Mutating a nanobody against a Dyadobacter PIN domain protein

The target was a predicted nucleic acid-binding protein from Dyadobacter that contains a PIN domain.

Target sequence: MTLTNAFLDSNIIIYLVDTHCEKSEIAGRLVGYGYRINAQVLVEIGNVCKKKLKWSKLEIWELWYQLMTDCVVTDITETTIADAIYLTEKYDFQLFDAIIVSGALEAGCSVLYSEDMHHQLVVEEQLTIINPFLTC

Starting nanobody, numbered sequentially along the chain: QVQLVESGGGLVQAGGSLRLSCAASGSISNASAMGWYRQAPGKQRELVAAIYDPGVLNYADSVKGRFTISRDNAKNTVYLQMNSLKPGDTAVYYCNLERKEGKEFVDYWGQGTQVTVSS

All structures and binding effects described here were computed, and none was measured.

The first mutant changed Tyr52 to Trp and Asp53 to Trp in the binder's CDR2. Tyr52 had rested on target Leu3, while Asp53 had formed a salt bridge with target Arg29 and hydrogen-bonded to target Tyr33. The pair was predicted to strongly disfavor binding. No reliable pose emerged, plausibly because two indoles crowded the loop and neither could replace the carboxylate.

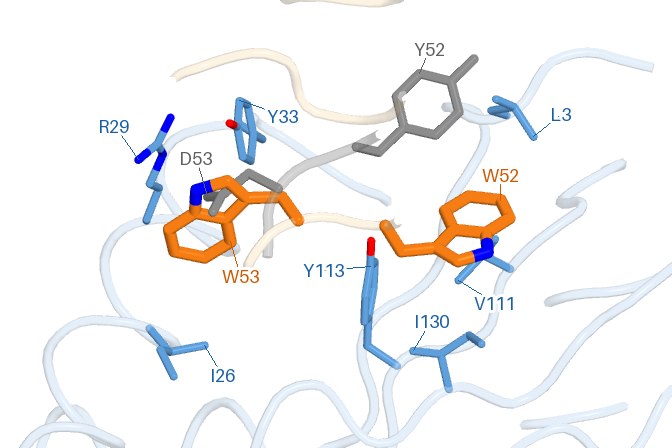
Tyr52 to Trp and Asp53 to Trp, with old side chains gray, new ones orange, and target residues including Leu3, Arg29 and Tyr33 blue. In every panel, a dashed line is a polar contact in that particular model; the text goes by what most predictions agree on, which may be fewer bonds.

Next came Ser32 to Phe in CDR1 and Phe105 to Met in CDR3. Both original residues had touched target Tyr33, and Phe105 also met target Leu3. The prediction was sharply reduced affinity. The binder could not be placed with confidence, so neither mutation could be singled out.

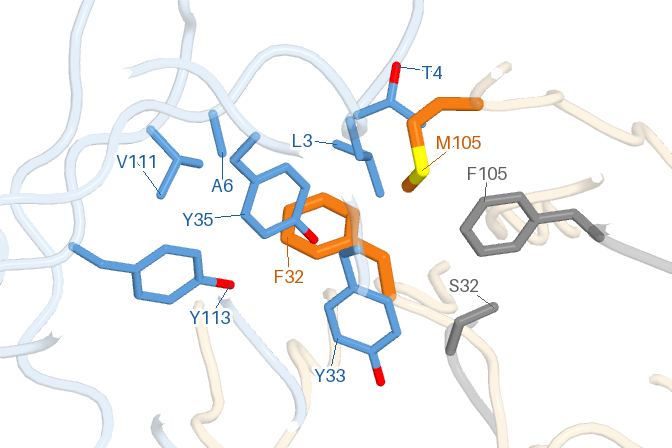
Ser32 to Phe and Phe105 to Met near target Leu3, Tyr33 and Tyr35.

The same two neighbors of target Tyr33 were then mutated differently, Ser32 to Trp and Phe105 to Ile. This seemed to hurt predicted binding badly. Again there was no dependable pose. Position 32 may have lacked room for a ring, position 105 may have needed one, or both.

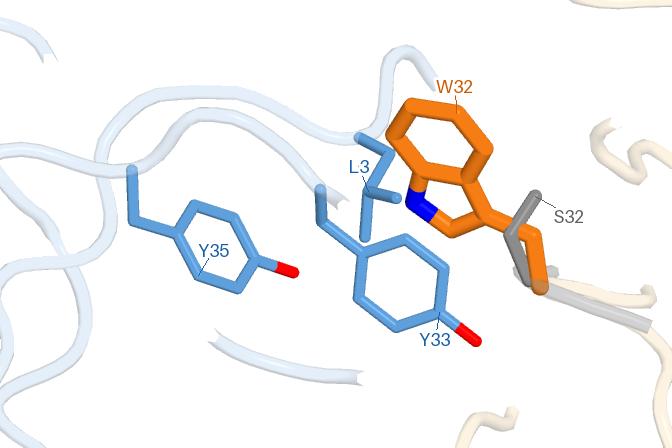
Ser32 to Trp, overlaid on the earlier pose, with target Leu3, Tyr33 and Tyr35.

Ser32 to Ala was paired with Glu98 to Asp in CDR3. The serine had lain against target Tyr33, and the glutamate had only grazed target Leu3. These mutations favored binding in the model, and the mutant replaced the starting design as the incumbent. Ala32 stayed on target Tyr33, and Asp98 met target Thr4. The pose shifted, bringing binder Leu47 and Ala50 onto target Leu3 and binder Tyr52 onto target Val111. Binder Val56 left target Tyr113, and binder Lys100 lost its hydrogen bond to the target Gly32 backbone. The smaller side chains perhaps let the binder settle more snugly on this hydrophobic surface.

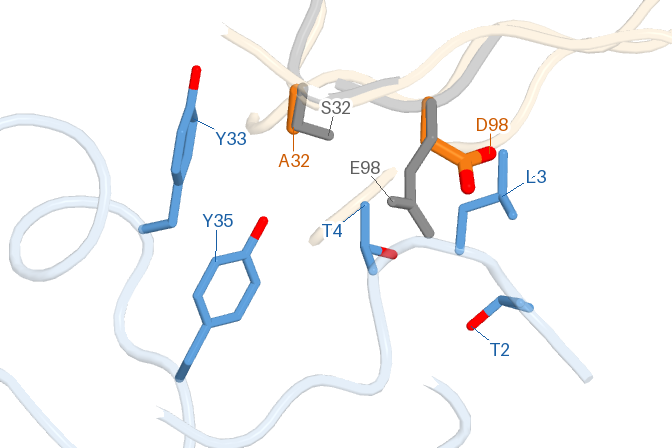
Ser32 to Ala and Glu98 to Asp near target Leu3, Thr4 and Tyr33, with the old binder overlaid on the new pose.

On that background came Ala50 to Leu and Phe105 to Pro. Ala50, in CDR2, had touched target Leu3, and Phe105 had covered target Thr4, Tyr33 and Tyr35. Computed affinity fell steeply, and no convincing complex formed. Leucine may have overfilled a tight space, while proline removed the aromatic ring and could have distorted CDR3.

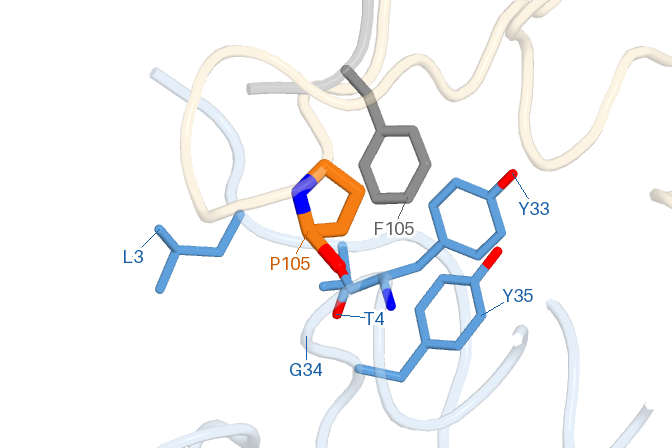
Phe105 to Pro beside target Thr4, Tyr33 and Tyr35.

Ala32 to Tyr and Leu57 to Ser altered one residue lying on target Tyr33 and another, in CDR2, whose backbone hydrogen-bonded to target Gln120. The change appeared to do great harm to modelled binding. The pose was uncertain. Since serine could in principle keep a backbone bond, I suspected the ring at position 32, though it was not tested alone.

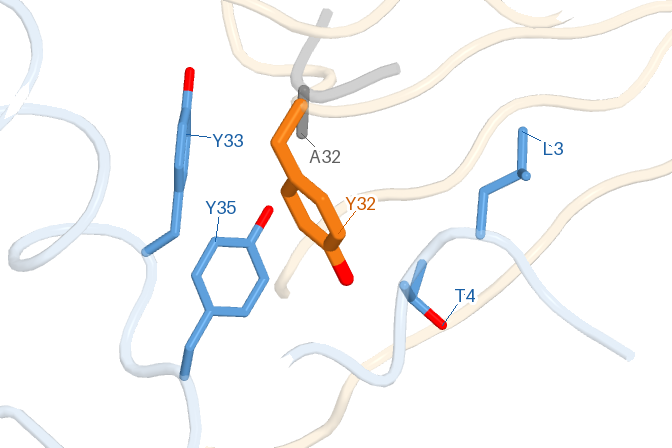
Ala32 to Tyr with target Leu3, Thr4, Tyr33 and Tyr35.

Within CDR2, Pro54 to Trp and Asn58 to Ser followed. The proline had contacted target Ile26 and Thr135, and the asparagine target Ile130. Together they were expected to weigh heavily against binding. No trustworthy pose resulted. Losing proline may have loosened the turn, and serine may have been too short to reach target Ile130.

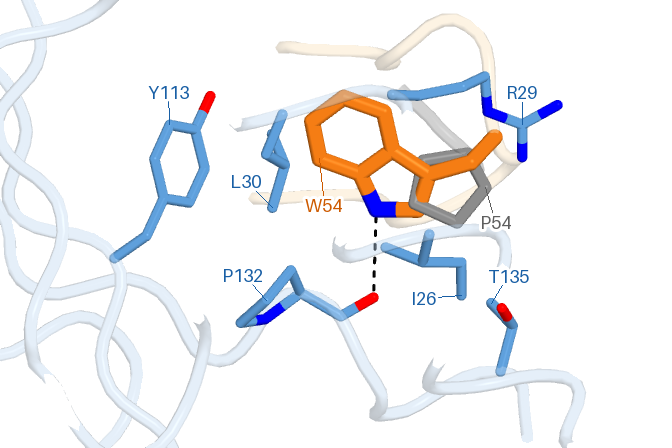
Pro54 to Trp among target Ile26, Arg29, Tyr113 and Thr135.

Another mutant combined Asn58 to Gln with Asp107 to Gln. Asn58 had leaned on target Ile130, whereas Asp107, in CDR3, had no consistent partner. The pair was predicted to enhance affinity and became the incumbent. Gln58 reached both Gln120 and Ile130 of the target, and Gln107 brushed target Met1 and Thr2. The backbone hydrogen bond to target Gln120 passed from binder Leu57 to Tyr59. The extra methylene at 58 offered a likely explanation, although removing the charge at 107 could also have contributed.

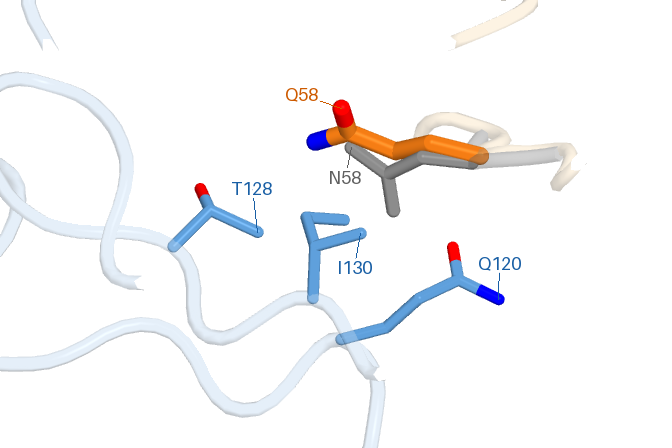
Asn58 to Gln beside target Gln120, Thr128 and Ile130.

Ala32 to Gly and Asp98 to Thr came next. The alanine had touched target Tyr33, and the aspartate had both contacted and hydrogen-bonded to target Thr4. Predicted binding seemed to suffer greatly, with no well-defined pose. Glycine removed the packing methyl group and threonine the carboxylate, and either loss might have unseated the binder.

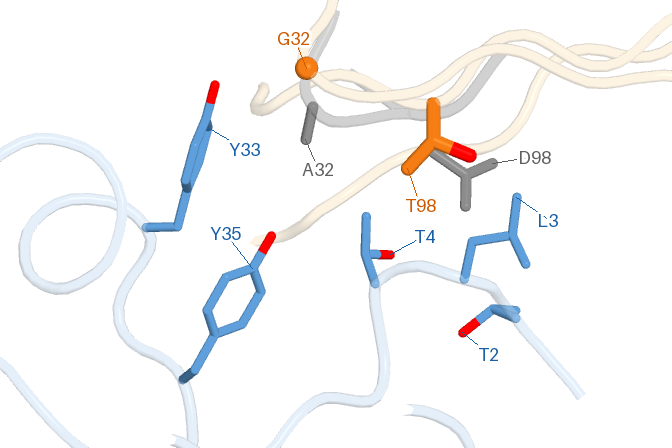
Ala32 to Gly and Asp98 to Thr, overlaid on the earlier pose, near target Thr4 and Tyr33.

Val56 to Leu and Leu57 to Pro changed adjacent CDR2 residues. Val56 had sat on target Pro132, and the Leu57 backbone had hydrogen-bonded to target His119. The mutations strongly disfavored computed binding, and the binder found no secure placement. Proline lacks an amide hydrogen and restricts the backbone, so it may have disrupted that pairing.

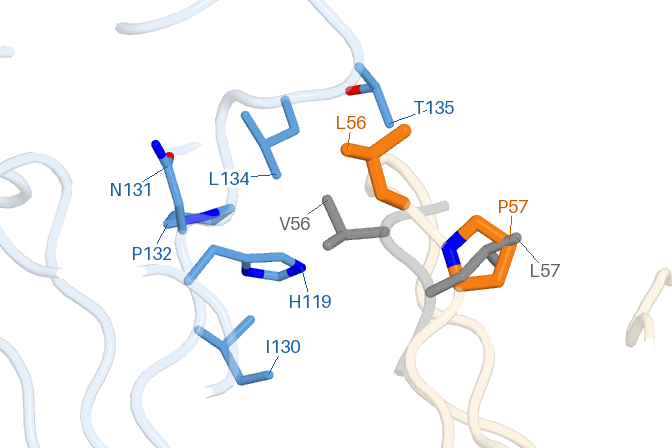
Val56 to Leu and Leu57 to Pro, overlaid on the earlier pose, near target His119 and Pro132.

Pro54 to Phe and Gln58 to Glu replaced residues that had touched target Ile26 and the target's Gln120 and Ile130, respectively. The predicted effect was a large drop in affinity. In a shifted pose, Phe54 reached target Ile26, Arg29, Leu30, Tyr113 and Pro132, but Glu58 had no lasting contact, and binder Tyr52 left target Val111 and Tyr113. The ring may have won its contacts by displacing more valuable ones, or the new charge may have been unwelcome.

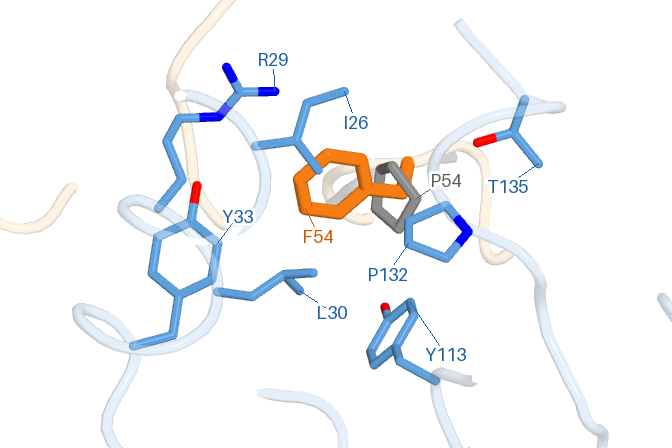
Pro54 to Phe among target Ile26, Leu30, Tyr113 and Pro132, with the old binder overlaid on the new pose.

Gly55 to Ser in CDR2 accompanied Lys100 to Tyr in CDR3. The glycine had skimmed target Thr135, while the lysine had lain along target Tyr33 and hydrogen-bonded to its backbone. This looked very damaging to predicted binding. The binder moved, leaving Ser55 without a stable partner and Tyr100 against target Gly32 and Tyr33, bonded to the Gly32 backbone. Binder Ala33 lost target Leu3, and binder Tyr52 again lost target Val111 and Tyr113, which probably outweighed the gains elsewhere.

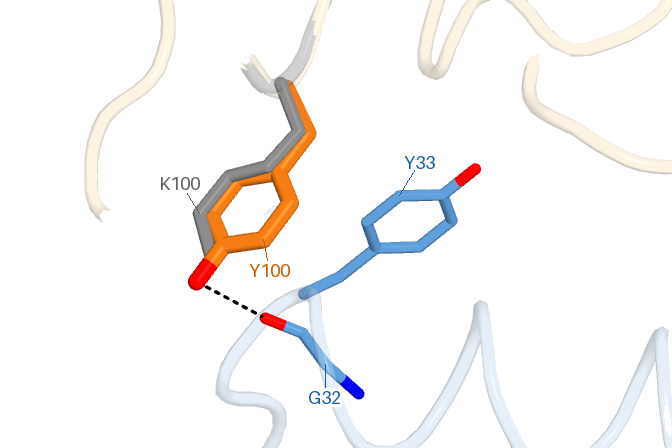
Lys100 to Tyr beside target Gly32 and Tyr33, with the old binder overlaid on the new pose.

Ala31 to Tyr in CDR1 was then tried with Val56 to Leu. Ala31 had scarcely reached target Tyr33, and Val56 had rested on target Pro132. The combination was modelled as highly unfavorable to binding and gave no credible pose. Both mutants carrying Leu56 had now fared poorly, suggesting limited room there, though each carried another suspect mutation.

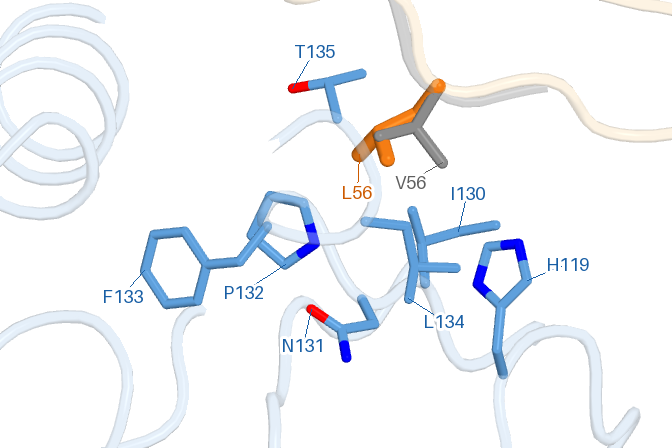
Val56 to Leu, overlaid on the earlier pose, near target Asn131, Pro132 and Leu134.

Gly55 to Asn and Tyr59 to Leu altered CDR2 where the glycine had grazed target Thr135 and the tyrosine backbone had bonded to target Gln120. Expected affinity was greatly reduced. Neither new residue held a contact. Despite gains elsewhere, binder Tyr52 lost target Tyr113 and Ile130, and binder Val56 lost target Pro132. As with Ser55, the turn may have missed glycine's conformational freedom.

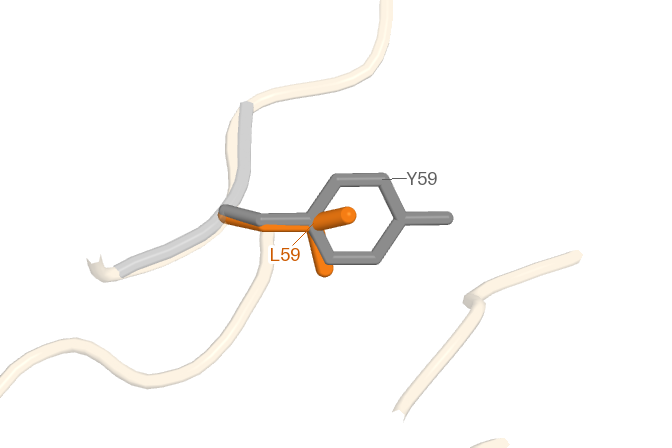
Tyr59 to Leu, with the old binder overlaid on the new pose and no target residue near enough to draw.

Ala32 to Ile and Tyr59 to Asp revisited the contact with target Tyr33 and the backbone bond to target Gln120, respectively. The change seemed to help predicted binding, and this mutant became the incumbent. Ile32 spanned target Thr4 and Tyr33, and Asp59 kept the backbone bond. Binder Val56 gained target Leu134, while binder Asp98 lost its hydrogen bond to target Thr4. Isoleucine plausibly filled spare space without the breadth of an aromatic ring, but its effect could not be separated from that of Asp59.

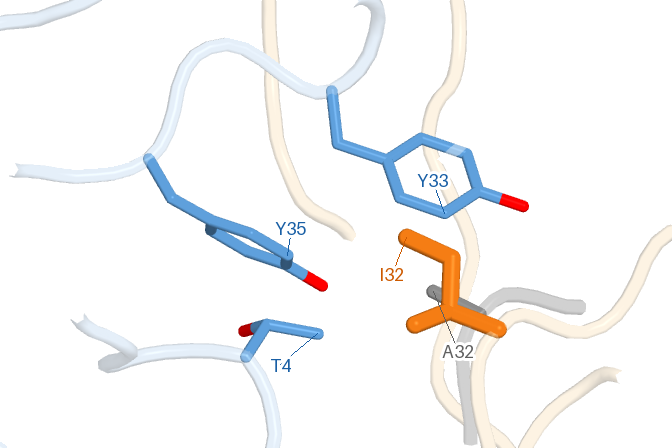
Ala32 to Ile with target Thr4, Tyr33 and Tyr35.

Asp98 to Ser and Phe105 to Tyr changed two CDR3 residues that had touched target Thr4, with Phe105 also on target Tyr33 and Tyr35. They were predicted to disfavor binding severely. Ser98 hardly reached target Thr4, yet Tyr105 kept the ring's contacts and added hydrogen bonds to the target backbone at Tyr33 and Gly34. The contacts did not explain so large a loss.

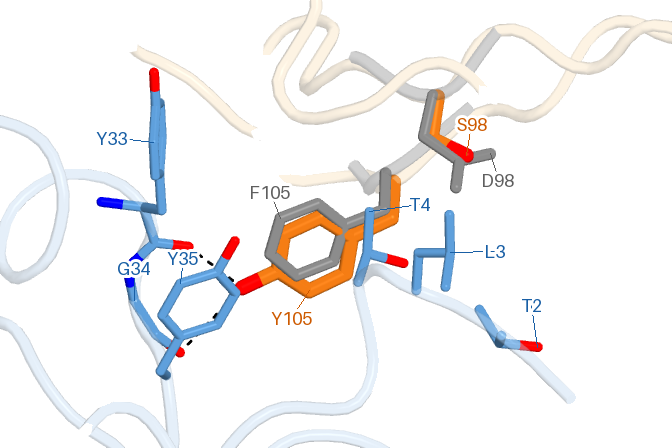
Asp98 to Ser and Phe105 to Tyr near target Thr4, Tyr33, Gly34 and Tyr35.

The best design overall therefore carried Ser32 to Ile, Asn58 to Gln, Tyr59 to Asp, Glu98 to Asp and Asp107 to Gln. Its interface was confidently modelled, and its predicted binding was far better than that of the starting design.

Final sequence: QVQLVESGGGLVQAGGSLRLSCAASGSISNAIAMGWYRQAPGKQRELVAAIYDPGVLQDADSVKGRFTISRDNAKNTVYLQMNSLKPGDTAVYYCNLDRKEGKEFVQYWGQGTQVTVSS

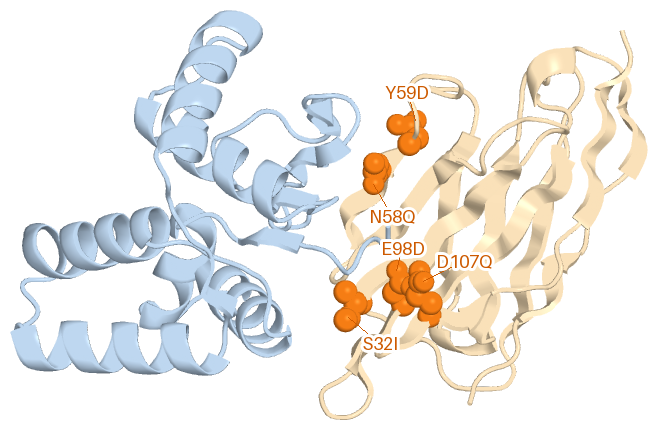
The final complex, with the target pale blue, the binder pale orange and side chains that differ from the start as orange spheres.

The predictions favored a binder with Tyr52 on the target's hydrophobic patch of Leu3, Val111, Tyr113 and Ile130, and an acidic Asp53 facing target Arg29 and Tyr33. They favored a compact Pro54, Gly55 and Val56 turn, a long neutral glutamine at 58, and backbone hydrogen bonds from binder 57 and 59 to target His119 and Gln120. Around target Thr4, Tyr33 and Tyr35, they preferred an aliphatic side chain at binder 32, together with Asp98, Lys100 and Phe105.

Because mutations always came in pairs, these preferences remained inferences. Within that limit, the predictions argued against aromatics or glycine at binder 32, extra bulk in CDR2, new prolines in the contact loops, and local gains that pulled binder Tyr52 off its patch.